The starting design was a helical minibinder of 71 residues, modelled lying against the helices of a bacterial four helix bundle protein.

Target: MGNYKELIVWQKSVDLVTDIYSCTKNFPKEELYSLTSQIRRSSISIPSNIAEGHSRRSQIDYLQFLKIARGSCAEFETQLIISKNLNYLNTDEFDHLSKKSEEIAKMLNALITKLQTNS

Starting design: MSSERRKEVLREYIRQQIEDMRGYLDDEVAEEIIAELNDMDEEELEDFAMAMAGNEEELERALAEAEESLQ

Predicted starting complex, target first:
Amino acid sequence: MGNYKELIVWQKSVDLVTDIYSCTKNFPKEELYSLTSQIRRSSISIPSNIAEGHSRRSQIDYLQFLKIARGSCAEFETQLIISKNLNYLNTDEFDHLSKKSEEIAKMLNALITKLQTNS
Amino acid sequence: MSSERRKEVLREYIRQQIEDMRGYLDDEVAEEIIAELNDMDEEELEDFAMAMAGNEEELERALAEAEESLQ
């Protein structure tokens, strides 16, 4: 199996998990089992699905998991917007996390496009 | 499989995925995630594991493998 840990998009998505755990430590306790849990879970889903897809023998399967990871990025971005609108994230935190998430999504889109044209 | 056994298998699957991220994932964050697993109910564990596996077919395959590792 290839080493997915060498993929830059995987590395950046794992860094995002570290960042979101740090940023959500100060979310209200009321959110611990709702928004906090949901945004942390969506962030972890991104690198997990990149790794799963990369480990596959089939490019069709790889493409499927990359699309799942892209969907997790959209979910995460929605939860970031909600967190900002609720004032749980300040502008600097939101901009930092949003920029990283957008970069990851762009990398995923590039990989998906490349695989679709190389069938 | 009993509910308690299924929760144990779900926690083991998730733990294994987090352990695979070590070296890149901050160690304190990894430990926080693993500790949180003990406070999750079966539905929460199912949702977490599903998010990592990507789909139901892959989740059931992964849980069968995780169950073997517990034996």

The binder's first helix and the following loop covered target W10, V14 and P47. Its second helix ran past target Y21 and R40, its third crossed the stretch from R41 to N49, and its fourth reached R56 and F65. All structures and shifts in binding described here were computed, not measured. Each design was compared with its parent, the best one up to that point.

The first change was E36D, in the second helix, where the glutamate hydrogen-bonded to target Y21 and formed a salt bridge with R40. Predicted binding deteriorated. The aspartate only grazed R40, probably because it was too short to reach either partner properly.

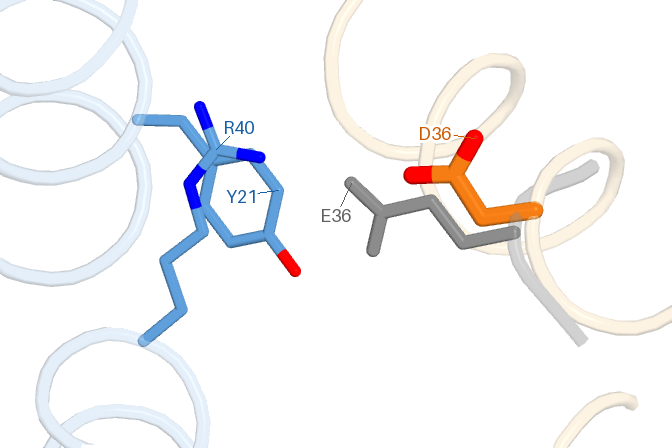
E36D beside target Y21 and R40, with the old side chain gray, the new one orange and target residues blue. Throughout, dashed lines are the polar contacts of just the one model drawn; the description keeps to bonds found in a majority of the models.

Next came A51T/R61N. Binder A51 touched target R41 and made backbone hydrogen bonds to S45 and N49, while R61 sat near the like-charged target R56. Modelled engagement with the target faded. T51 rested on S45 and kept only the N49 bond, N61 found no lasting partner, and binder M52 lost target I44. A branched threonine may sit awkwardly in this helix, but the two changes could not be separated.

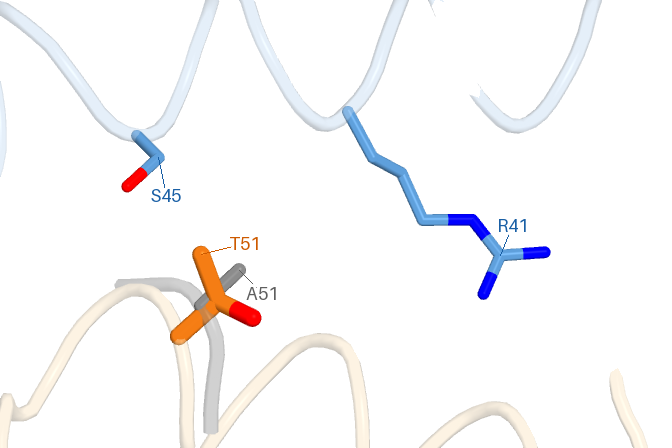
A51T with target R41 and S45.

Y24N replaced the loop tyrosine that lay across target K5, W10, Q11 and V14. The predicted result was a large decline in binding. No reliable placement emerged, which suggests that a short polar amide could not cover this patch.

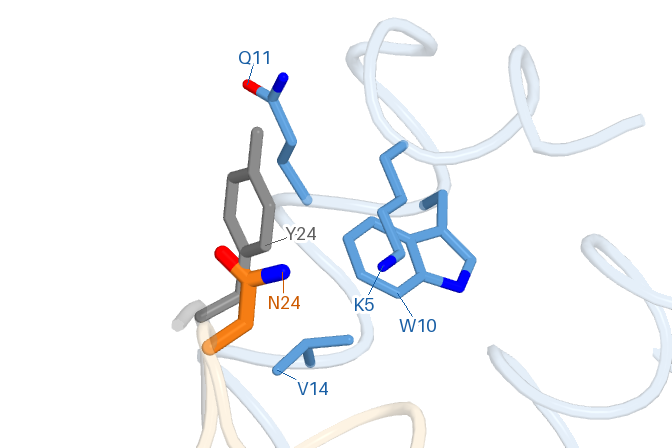
Y24N with target K5, W10, Q11 and V14.

In the third helix, M52Y changed a methionine lying against target I44 and S48. This form was expected to grip much less tightly. Its position was uncertain; a rigid ring may need more room than these closely apposed helices allow.

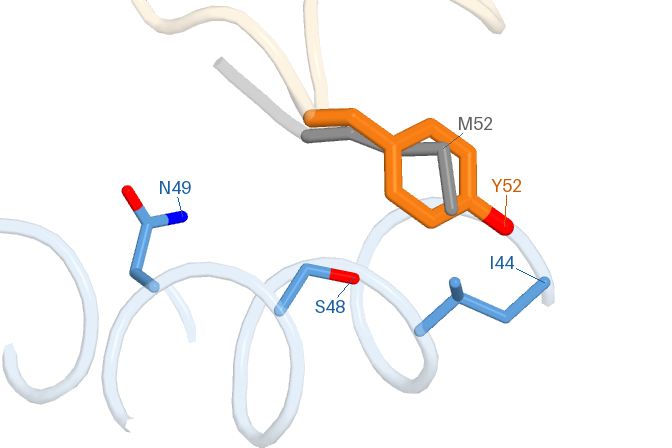
M52Y with target I44, S48 and N49.

D26K reversed the charge of a loop residue that touched target T18 and hydrogen-bonded to it through the backbone. This design was predicted to bind better, and became the parent. The lysine made the same contacts, so they do not explain the gain, though shedding negative charge near target D15 might have helped.

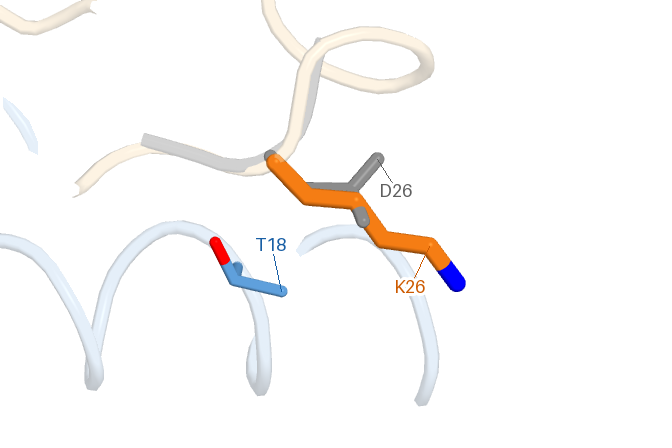
D26K with target T18.

M21L/F48L put leucines in place of the methionine against target V14 and P47 and the phenylalanine against I44. Modelled binding weakened. L21 touched W10 instead, and L48 touched R41 and I44. Binder D47 gained contact with R41, but D20 lost its bonds to target Y4 and K5, and Y24 left V14. The first helix and loop may have shifted, through either change.

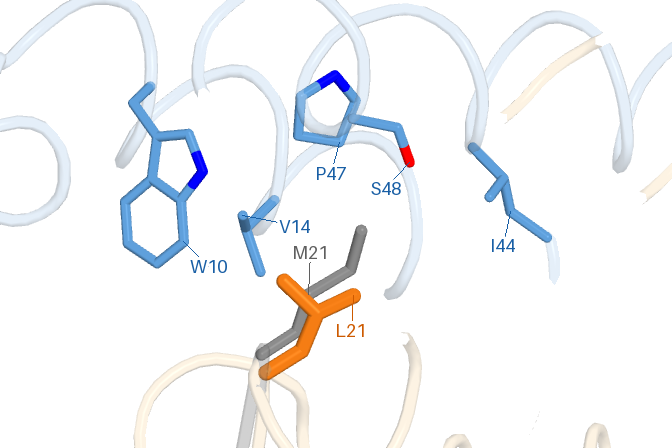
M21L with target W10, V14, I44, P47 and S48.

Y24I returned to the tyrosine, which in this parent covered target W10, Q11 and V14. Predicted engagement fell sharply. No dependable arrangement was found, so greasiness alone seemed insufficient; like asparagine, isoleucine may lack the reach.

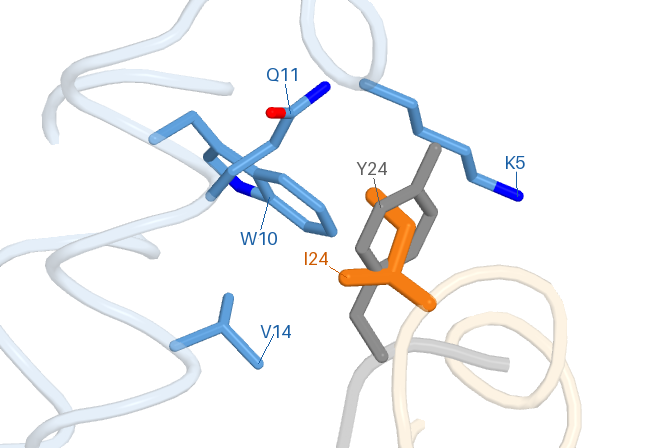
Y24I with target K5, W10, Q11 and V14.

K26L/F48N changed both the lysine on target T18 and the phenylalanine on I44. The computed outcome was a steep decline, and the binder could not be placed with confidence. A polar amide against hydrophobic I44 is a plausible cause, but the leucine may share responsibility.

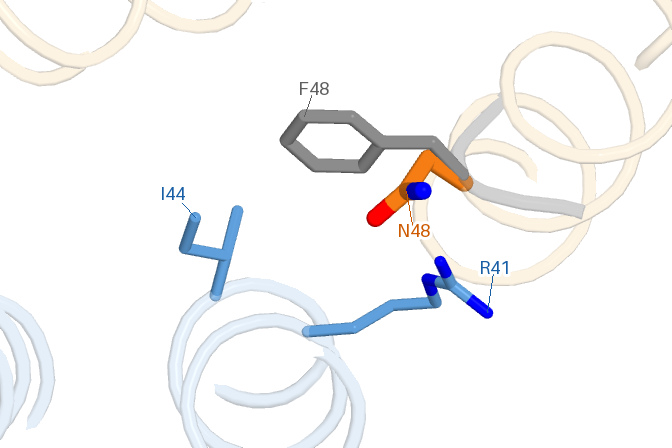
F48N laid onto the parent's pose, with target R41 and I44.

D47E lengthened a third-helix aspartate that only brushed target R41. This form was predicted to grip about as tightly, and the parent stayed. The glutamate formed a salt bridge with R41, and binder I33 picked up target I44. Exposed ion pairs often earn little once the cost of displacing water is paid, which may apply here.

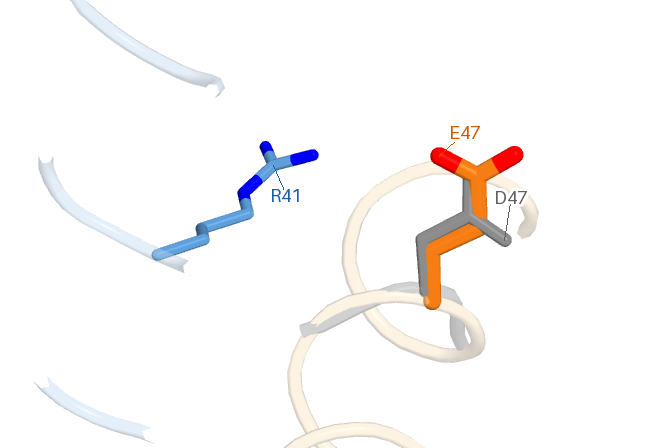
D47E with target R41.

G54A/E58Y altered a loop glycine that skimmed target N49, F65 and I68, and a fourth-helix glutamate that bridged to R56 and touched F65 and the like-charged E52. This design was expected to bind far worse. The model gave no trustworthy geometry. The added methyl might have crowded the loop, or the tyrosine might have forfeited a useful ion pair.

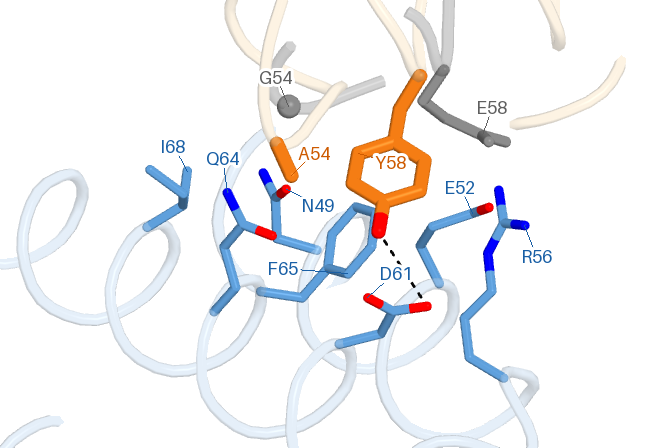
G54A/E58Y with target N49, E52, R56, D61, Q64, F65 and I68.

E58D shortened that same glutamate between target E52, R56 and F65. Computed binding deteriorated. The aspartate kept the R56 salt bridge but left E52 and F65, suggesting that length mattered beyond charge. Elsewhere, binder M21, I33 and E36 gained contacts with target S48, I44 and Y21 respectively, while D20 lost its bonds to Y4 and K5, and K26 its bond to T18.

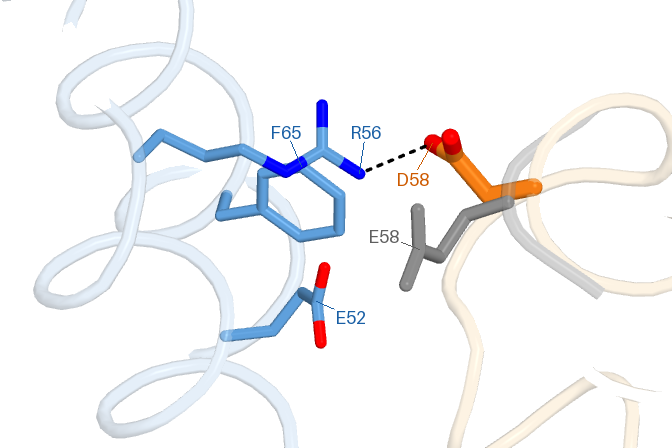
E58D with target E52, R56 and F65.

Y24R/A51M changed the tyrosine over target W10, Q11 and V14, along with the alanine beside R41, S45 and N49. Modelled engagement strengthened, and both changes passed into the new parent. R24 covered the same patch and added a salt bridge to target D15, presumably because it had the reach that asparagine and isoleucine lacked. M51 spread over R41, S42 and S45 and kept the backbone bond to N49, though not to S45. Either could account for the gain. The shifts elsewhere matched those seen with E58D, so they probably were not decisive.

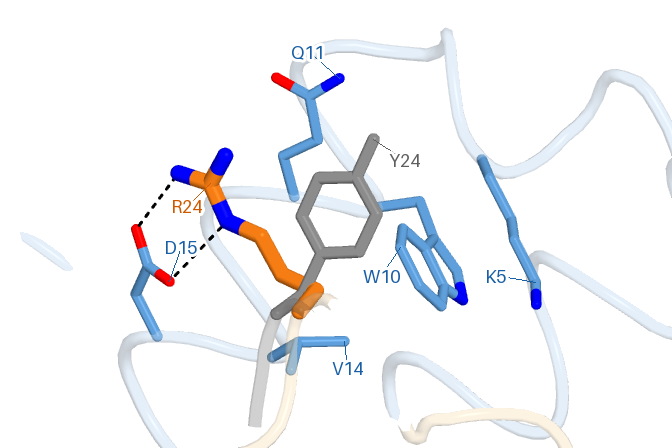
Y24R with target K5, W10, Q11, V14 and D15.

M52V shortened a methionine that by now touched only target S48. The predicted outcome was an improvement, and this design became the parent. V52 made a backbone hydrogen bond to S48, while binder V29 met target T18 and binder E58 met target E52. Taken with the tyrosine result, this suggests that a compact side chain let the helix settle closer.

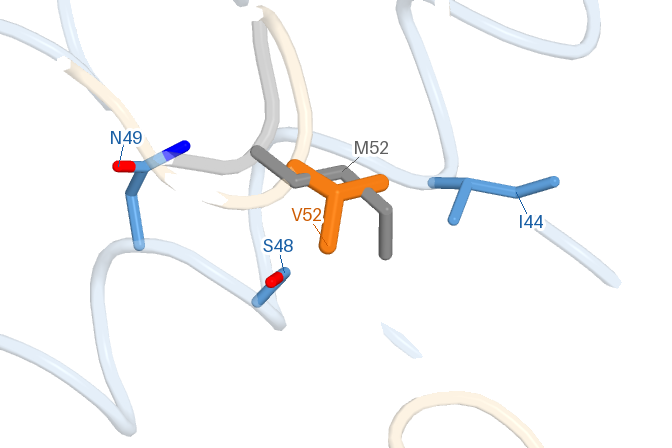
M52V with target I44, S48 and N49.

K26H/E44R replaced the lysine on target T18 and a third-helix glutamate whose backbone bonded to R41. This form was expected to hold far more loosely. H26 still touched T18, but R44 lay against target Y33, and V52 lost its bond to S48. Binder I18 and M21 gained target I44 and V14 respectively. Positive charge near target R40 and R41 may have been costly, although neither change was tried alone.

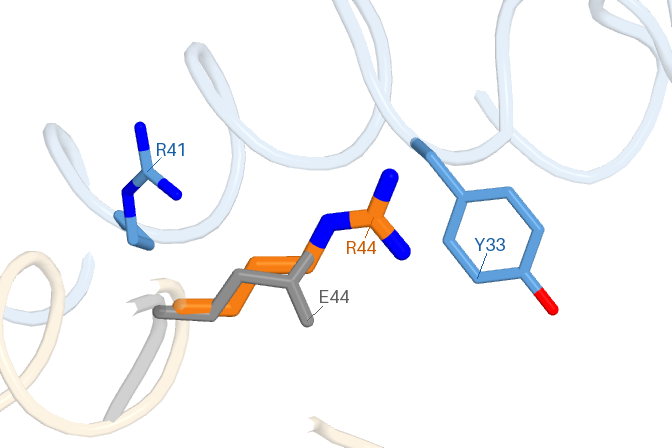
E44R with target Y33 and R41.

M21K put a charge on the first-helix position lying against target P47 and S48. This design was predicted to bind much worse. No convincing complex was obtained, consistent with the cost of burying an ammonium group in a largely nonpolar hollow.

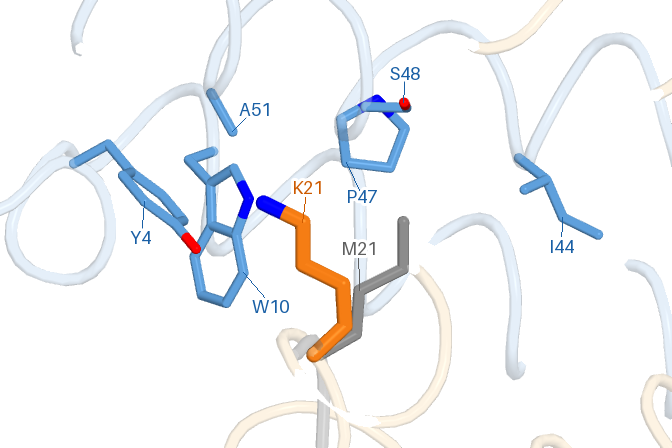
M21K laid onto the parent's pose, with target Y4, W10, I44, P47, S48 and A51.

M21Q swapped the same methionine, against target P47 and S48, for a neutral residue of similar length. Predicted binding deteriorated greatly. Placement was again uncertain, suggesting that the site disfavored polar groups even without a charge.

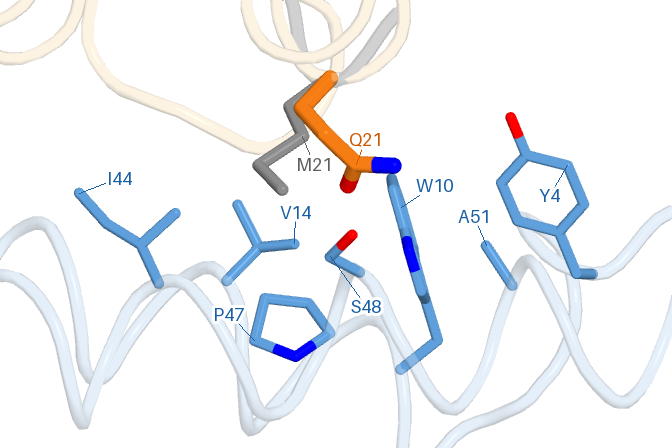
M21Q laid onto the parent's pose, with target Y4, W10, V14, I44, P47, S48 and A51.

The best design overall carried Y24R/D26K/A51M/M52V. It was predicted to bind far better than the start, with a confidently modelled interface.

Final design: MSSERRKEVLREYIRQQIEDMRGRLKDEVAEEIIAELNDMDEEELEDFAMMVAGNEEELERALAEAEESLQ

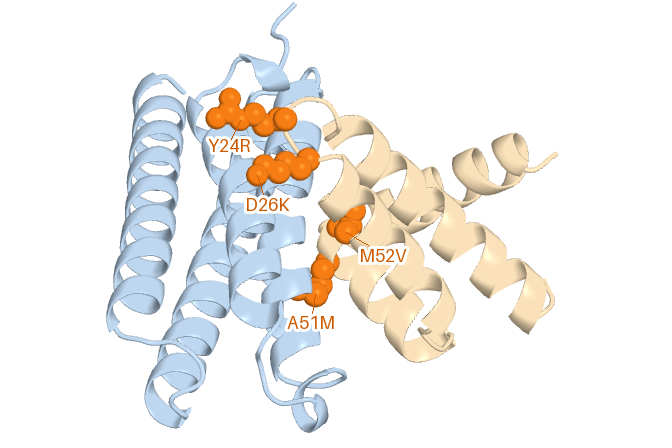
The final complex, with the target pale blue, the binder pale orange and the side chains that differ from the start as orange spheres.

For this target, the predictions favored a nonpolar center edged by long charged side chains. In the center, that meant methionine at binder position 21 against target P47 and S48, and a compact valine at 52. Phenylalanine stayed at 48 over target I44 and methionine at 51 along R41 to S45, though changes at those positions were only tried in pairs. Binder L25, V29 and I33 supplied further hydrophobic contact but were never varied.

Around that center, the models preferred a long residue at 24, tyrosine or arginine, spanning target W10, Q11 and V14, with arginine also reaching D15. They favored lysine over aspartate at 26, and full-length glutamates at 36, for target Y21 and R40, and at 58, for R56 and F65. They argued against polar residues at 21, short ones at 24, a bulky ring at 52 and shortening either glutamate. An extra salt bridge from position 47 brought no predicted benefit.